The target is the flagellar export protein FliJ from Bacillaceae.

Target sequence: MSFQFSLKKLLEMKENARVSAEEEYSRSVTKFEEKATHLYHLLKRKEEAEAFYGEKMKHGMPIHELQTAESSLMLLHQDVMKAKVSADHARVLMNSKKNEMQYAFIEYKKYERIREQKRREYEYGLKKEEEKIMDEISIQKYAAR

Starting minibinder sequence: MDEDEIVEEALEEAEELGLSDSQAIAGVAVLGIQDDLDSETIDDAVEAAERRLARAEEEEEEE

Computed backbone of the complex, before any changes:
Amino acid sequence: MSFQFSLKKLLEMKENARVSAEEEYSRSVTKFEEKATHLYHLLKRKEEAEAFYGEKMKHGMPIHELQTAESSLMLLHQDVMKAKVSADHARVLMNSKKNEMQYAFIEYKKYERIREQKRREYEYGLKKEEEKIMDEISIQKYAAR
Amino acid sequence: MDEDEIVEEALEEAEELGLSDSQAIAGVAVLGIQDDLDSETIDDAVEAAERRLARAEEEEEEE
């Protein structure tokens, strides 16, 4: 009940860091999923546009419509390329945040184990002192006869 | 990478990262797109991954 852990503030800091790292990791996973979903939808839109203009070309397309189609497909391709980079960056960041979370967890567990060891040492010390006092009482009673 | 390789790599990464099934499927799509696979092949990879994840879940329930 009166056990005081000298590193209590540090343990609290490590617990808060662990929680923060877990929240950052969770957000990075959500961001990755958002970027991946966006990329997939852009790919689908690009392929739909390619099929649409491919069908129109079979029936003849005026030069100005060909130029518009080419410009539209170029923009979609550029959007897909940007989304590829963004999704890959989010994936790499997600892996980095996982590593940071694991580190924060290990740090927290290190100090938690130290506290538990010190608590057991304190309780053992109390037991040994109680036993010594009881033994002293018994010795005094015996010696007085 | 071919369809089977992207599924295997994405599911291994998802397990290492502790991702949900939907997040693992997102990884399959990303790897397929980055390898310039066509939409139909990516859809097939997504479906294959879904089947593997569903089978793994059944095996856990039988335990």
């Amino acid at each position: 009940m009166s056990f005081q852990f000298s590193l209590k503030k540090l343990l609290e800091m490590k617990e808060n860091a662990r929680v923060s790292a877990e929240e950052e990791y969770s957000r990075s996973v959500t961001k990755f999923e958002e970027k991946a979903t966006h990329l997939y939808h852009l790919l689908k839109r690009k392929e739909e546009a390619e099929a649409f203009y491919g069908e129109k070309m079979k029936h003849g397309m005026p030069i100005h419509e060909l130029q518009t189609a080419e410009s539209s497909l170029m923009l979609l391709h550029q959007d897909v390329m940007k989304a590829k980079v963004s999704a890959d960056h989010a994936r790499v960041l997600m892996n980095s945040k996982k590593n940071e979370m694991q580190y924060a967890f290990i740090e927290y567990k290190k100090y938690e184990r130290i506290r538990e060891q010190k608590r057991r040492e304190y309780e053992y010390g109390l037991k040994k002192e109680e036993e010594k006092i009881m033994d002293e009482i018994s010795i005094q009673k015996y010696a007085a006869r | 990478m071919d369809e089977d390789e992207i599924v295997e790599e994405a599911l291994e990464e998802a397990e290492e990262l502790g991702l949900s099934d939907s997040q693992a499927i997102a990884g399959v799509a990303v790897l397929g797109i980055q390898d310039d696979l066509d939409s139909e092949t990516i859809d097939d990879a997504v479906e294959a991954a879904e089947r593997r994840l569903a089978r793994a879940e059944e095996e856990e329930e039988e335990e």

All structures and binding effects described here are computed, not measured.

The first candidate combines binder mutations E16L, L17E, Q23M and D36E, and predicted binding suffers a large loss. No reliable complex emerges. In the parent, L17 ends helix 1 against target M94, N95 and K98, with its backbone hydrogen-bonded to target Y25. A carboxylate may suit this partly nonpolar site poorly, although no mutation is isolated.

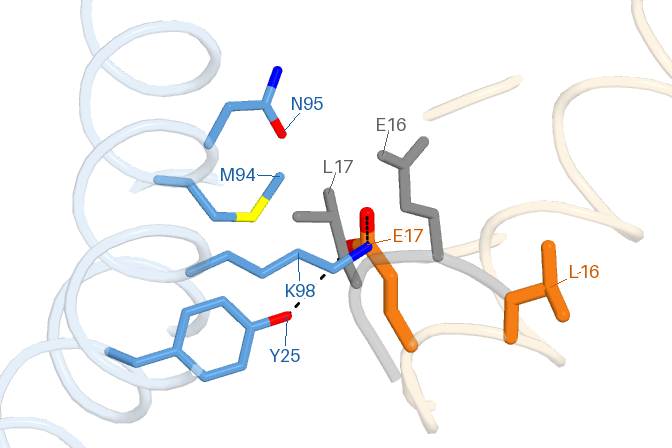
L17E and E16L near target Y25, M94, N95 and K98, with old side chains gray, new ones orange and target residues blue. Throughout, dashed lines are the polar contacts of just the one model drawn; the text goes by what most predictions agree on, which may be fewer bonds.

With I42V, in helix 3, predicted affinity rises sharply. The smaller valine still rests on target Y40, and binder S39 gains packing against target L43. Binder S22 loses its hydrogen bond to target E33, and binder Q34 leaves target D88. Removing a methylene may let the helix settle closer, but the contacts do not explain so large a gain. This candidate becomes the parent.

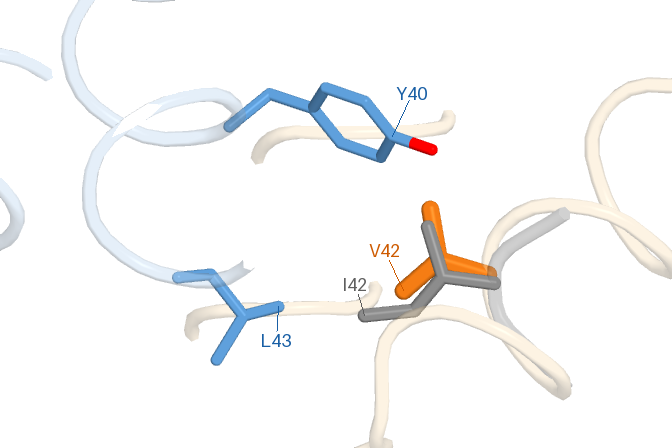
I42V with target Y40 and L43.

L17M leaves the modelled hold on FliJ much looser than the parent's. Methionine keeps leucine's backbone hydrogen bonds and its contacts with target M94 and N95, but stops packing on target K98. Binder E13 also loses its packing on target R91 and hydrogen bond to target N95, suggesting that helix 1 sits less well in this background.

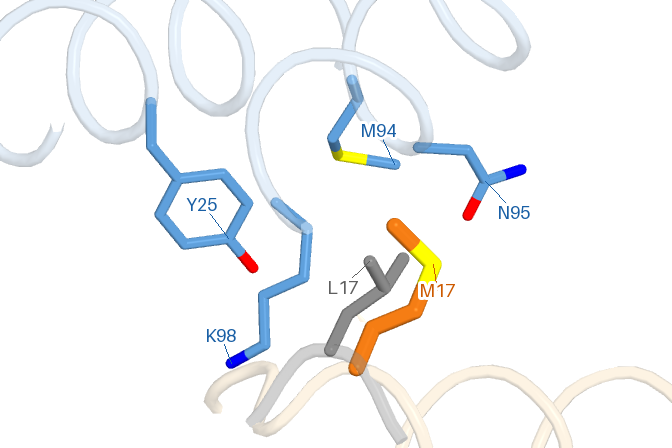
L17M with target Y25, M94, N95 and K98.

The D36E candidate is predicted to bind far more weakly than the parent. The longer loop side chain preserves the salt bridge to target K84, while binder Q23 loses contact with target E33. This modest difference does not account for the result.

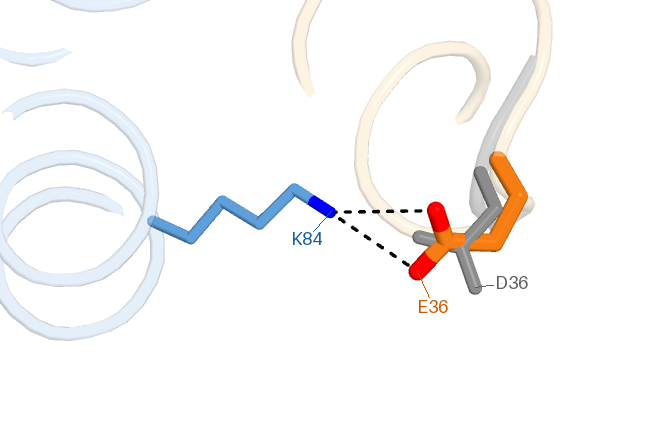
D36E with target K84.

The outcome of E13I, L17D, D38F and S39N is a large loss of predicted binding, with no dependable pose. Isoleucine cannot reproduce binder E13's salt bridge to target R91, and aspartate puts charge where leucine packs. Asparagine may also disturb binder S39's hydrogen bonding to target E47.

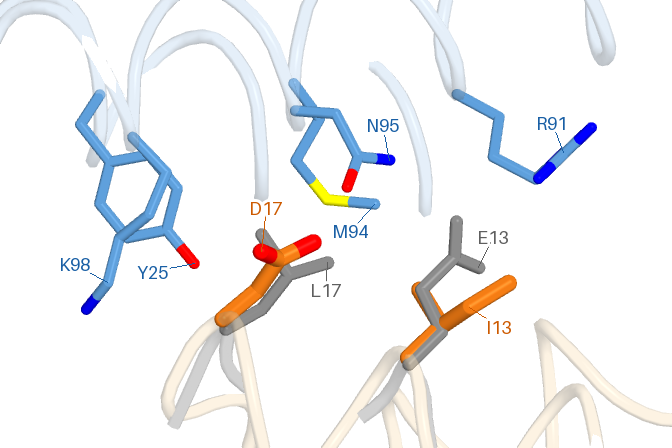
L17D and E13I, laid onto the parent's pose, near target Y25, R91, M94, N95 and K98.

Together, L17M, I33A, E50K and A56M render the binder much less adhesive in the prediction. Its placement is unresolved. L17M is already unfavorable in this parent, and alanine shortens a helix 2 side chain that reaches target L39, Y40, L43 and K84. Binder positions 50 and 56 have no persistent target contact in the parent.

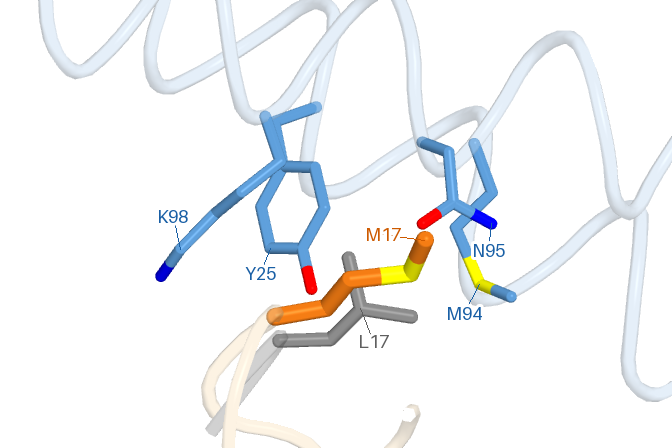
L17M, laid onto the parent's pose, near target Y25, M94, N95 and K98.

For E16K, V30M, I33V and L37V, the computed effect is a steep loss of binding. In helix 2, M30 keeps valine's contacts with target F32, A36 and A87 and extends to target R91, while V33 gives up target Y40 and K84. Contacts form elsewhere, but binder L19 leaves target M94 and binder E13 stops packing on target R91. The longer methionine may shift the fit.

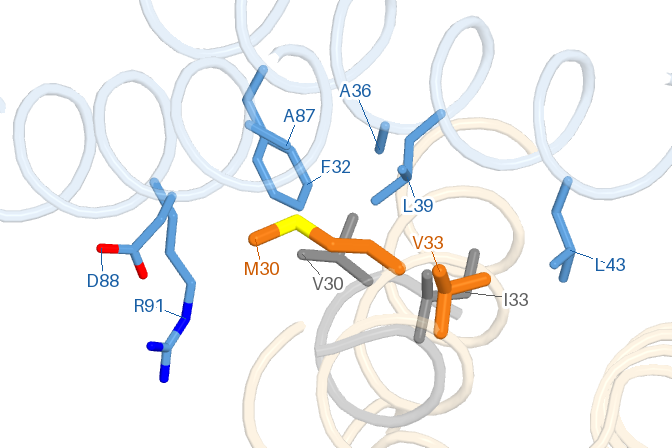
V30M and I33V with target F32, A36, L39, L43, A87, D88 and R91.

Predicted affinity drops steeply with E13L, Q23E, A26V and D36F, and no credible complex forms. The binder gives up the acidic partners of target R91 and K84. Q23E also places a negative charge where glutamine touches target E33, which could be repulsive.

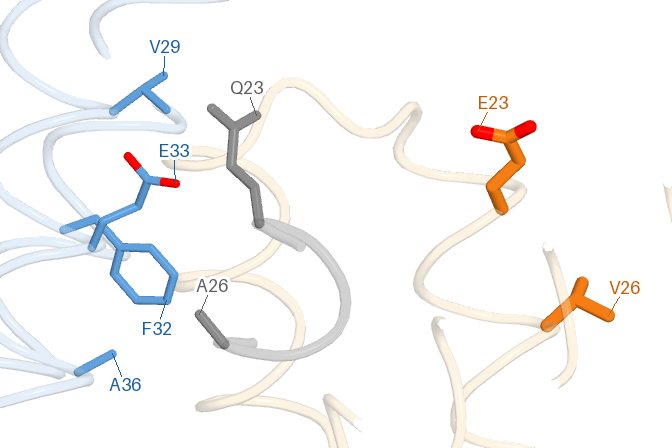
A26V and Q23E, laid onto the parent's pose, near target V29, F32, E33 and A36.

G18L, L19Q, I33V and Q34H greatly loosen the predicted hold, leaving the binding mode uncertain. In the parent, loop residue L19 covers target V29 and M94, and binder Q34 hydrogen-bonds to the backbone of target K84. Both interactions may suffer, and replacing binder G18 could strain the turn after helix 1.

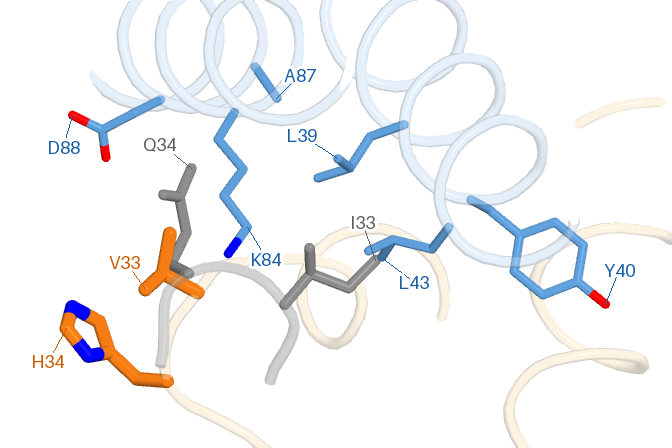
I33V and Q34H with target L39, Y40, L43, K84, A87 and D88.

The candidate carrying L19V, L31F, I33K and Q34W is predicted to bind much more weakly, and has no trustworthy pose. Lysine brings positive charge beside target L39, L43 and the like-charged K84. The aromatic rings may crowd target R91 and K84, which binder L31 and Q34 respectively touch in the parent.

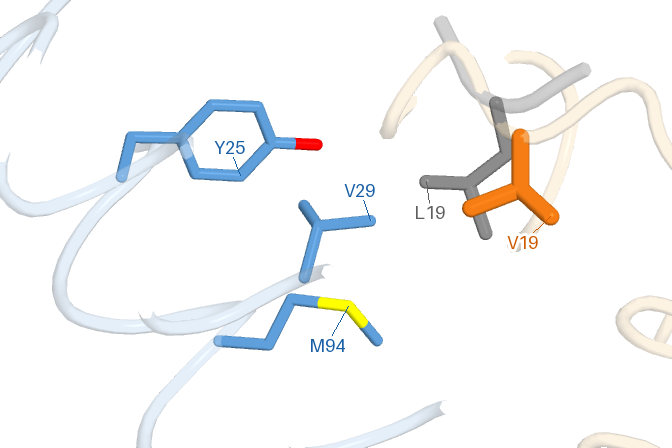
L19V, laid onto the parent's pose, near target Y25, V29 and M94.

E13L, E16R and V30T result in a large predicted loss, without a well-defined complex. The acid that pairs with target R91 is again removed. Threonine resembles valine in shape but brings a hydroxyl to the nonpolar patch of target F32, A36 and A87. Either change could contribute.

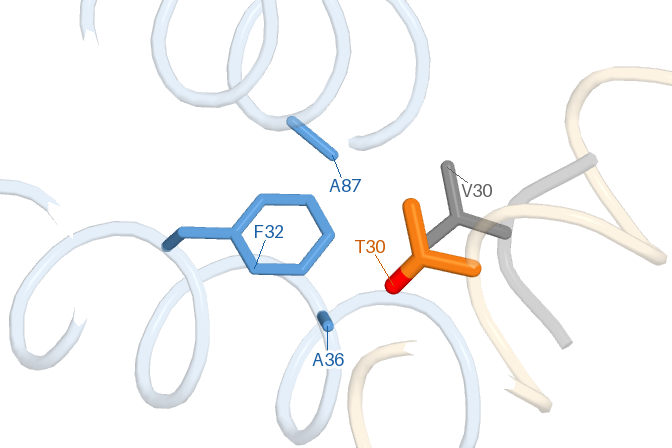
V30T with target F32, A36 and A87.

S39T makes the modelled binder far less adhesive, with no reliable placement. At the start of helix 3, serine packs against target L43 and K44 and hydrogen-bonds to target E47. Threonine retains the hydroxyl, so its extra methyl may fit this parent poorly, but no contacts are available to confirm that.

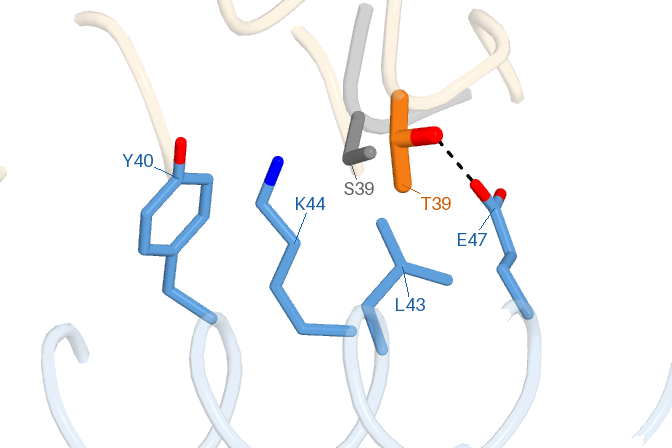
S39T with target Y40, L43, K44 and E47.

E13P, Q34L and S39A bring a severe loss of predicted binding, and the pose is undetermined. These mutations remove polar side chains that engage target R91, K84 and E47, respectively. Proline may also distort helix 1.

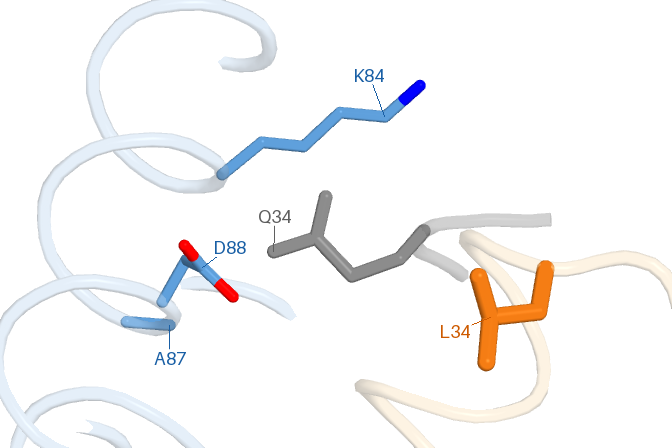
Q34L, laid onto the parent's pose, near target K84, A87 and D88.

With L19Y, A29I and I33A, predicted affinity goes up. Y19 leaves target V29 but keeps target M94 and adds a hydrogen bond to target N95. In helix 2, I29 reaches target A36, where alanine makes no steady contact. The smaller A33 gives up target Y40 and L43, retains target L39 and forms a backbone hydrogen bond to target K84.

Binder S22 and Q23 gain hydrogen bonds to target E33 and Y25, while binder E13 and L17 lose some contacts. Redistributing bulk may seat helix 2 better, though no single mutation can be credited. This candidate becomes the parent.

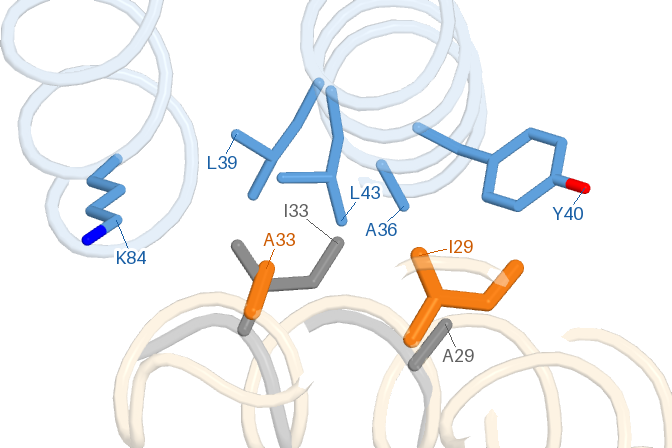
I33A and A29I with target A36, L39, Y40, L43 and K84.

Y19R, A26K and D38V leave the computed hold much looser, with no convincing complex. Arginine replaces the ring that packs on target M94 and brings positive charge near target R91. Lysine may be too long for position 26, where the binder's alanine already touches target F32 and E33.

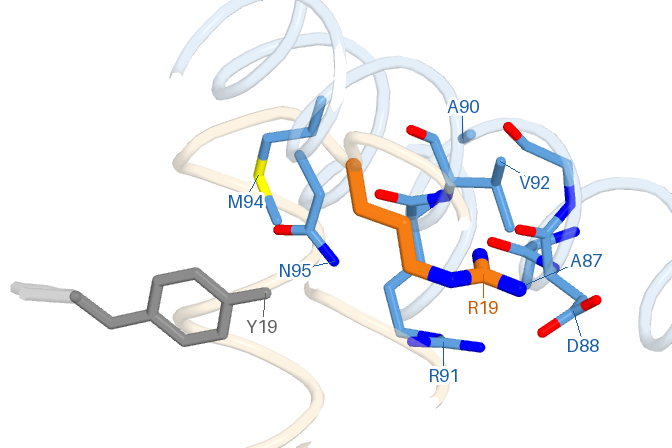
Y19R, laid onto the parent's pose, near target residues including D88, R91, M94 and N95.

Predicted binding of the G27L, V30W, D38R and S39R candidate is far weaker than the parent's, and no firm pose is found. Every mutation adds bulk. Leucine and tryptophan probably crowd helix 2 against target F32, and arginine removes the serine hydroxyl that bonds to target E47.

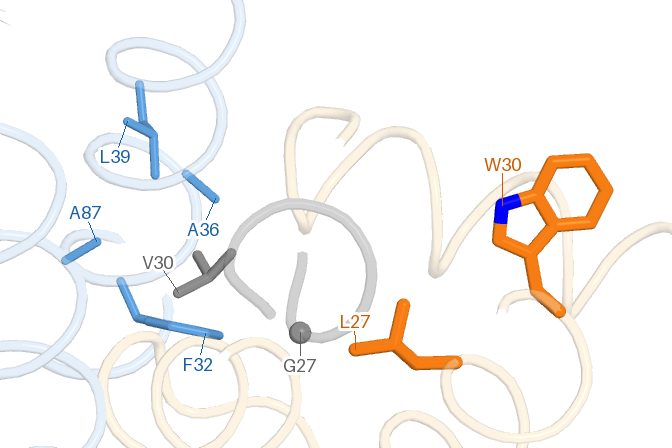
V30W and G27L, laid onto the parent's pose, near target F32, A36, L39 and A87.

The predicted outcome of L17P, Y19F and V30R is a major loss of binding, with an unresolved interface. Proline may disrupt the end of helix 1, and phenylalanine lacks tyrosine's hydroxyl for bonding to target N95. Arginine places a long, charged side chain on valine's nonpolar patch.

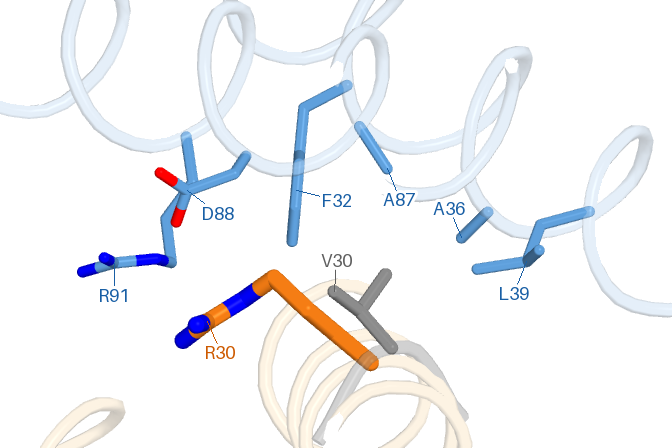
V30R, laid onto the parent's pose, near target F32, A36, L39, A87, D88 and R91.

L17M, D36G, D38T and S39T make the binder more adhesive in the prediction. M17 packs on target N95 and K98, which leucine now only grazes, and binder E13 regains its hydrogen bond to target N95. T39 keeps serine's hydrogen bonds to target E47 and extends its packing to target Y40, K44 and E47. G36 forfeits the salt bridge to target K84, T38 remains peripheral, and binder I29 leaves target A36.

L17M and S39T are each unfavorable alone in the earlier parent, so their effects appear to depend on context. A more flexible loop, with glycine at position 36, might accommodate threonine, but this is not isolated. All the mutations are retained.

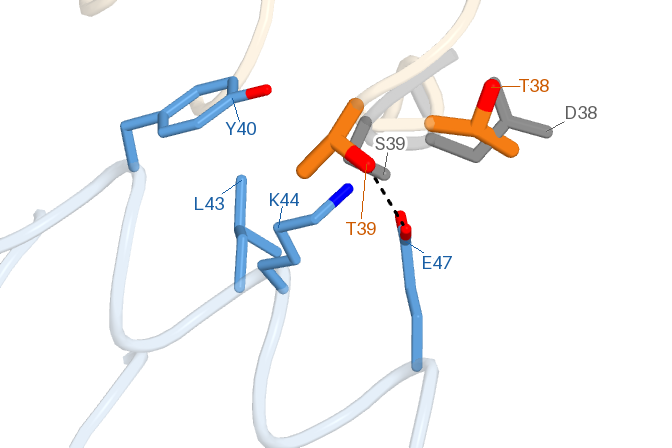
S39T and D38T with target Y40, L43, K44 and E47.

This candidate is the best overall and is predicted to bind far better than the starting design. It carries L17M, L19Y, A29I, I33A, D36G, D38T, S39T and I42V.

Final sequence: MDEDEIVEEALEEAEEMGYSDSQAIAGVIVLGAQDGLTTETVDDAVEAAERRLARAEEEEEEE

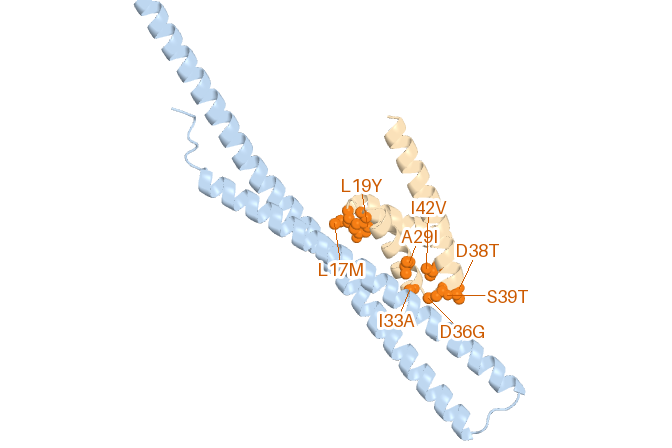
The final complex, with the target pale blue, the binder pale orange and side chains that differ from the start as orange spheres.

The predictions favor a compact, nonpolar center on binder helix 2: A26 and V30 against target F32, A33 against target L39, and I29 joining V42 against target Y40. Valine over isoleucine at position 42 is the only isolated gain. Around this center, they favor an acid at binder position 13 for target R91, flexible M17 along target N95 and K98, and Y19 to combine packing on target M94 with hydrogen bonding to target N95. Binder S22, Q23 and Q34 supply hydrogen bonds to target E33, Y25 and K84, respectively. In helix 3, a small hydroxyl-bearing residue at position 39 engages target E47, and D43 bonds to target Y40.

The predictions disfavor removing binder E13, putting acids or proline at position 17, enlarging positions 26 and 27, and adding bulk or polarity at position 30, although this evidence comes from combined mutations. The salt bridge to target K84 is dispensable in the final design, and even conservative substitutions at binder positions 17, 36 and 39 can be costly in an unsuitable background.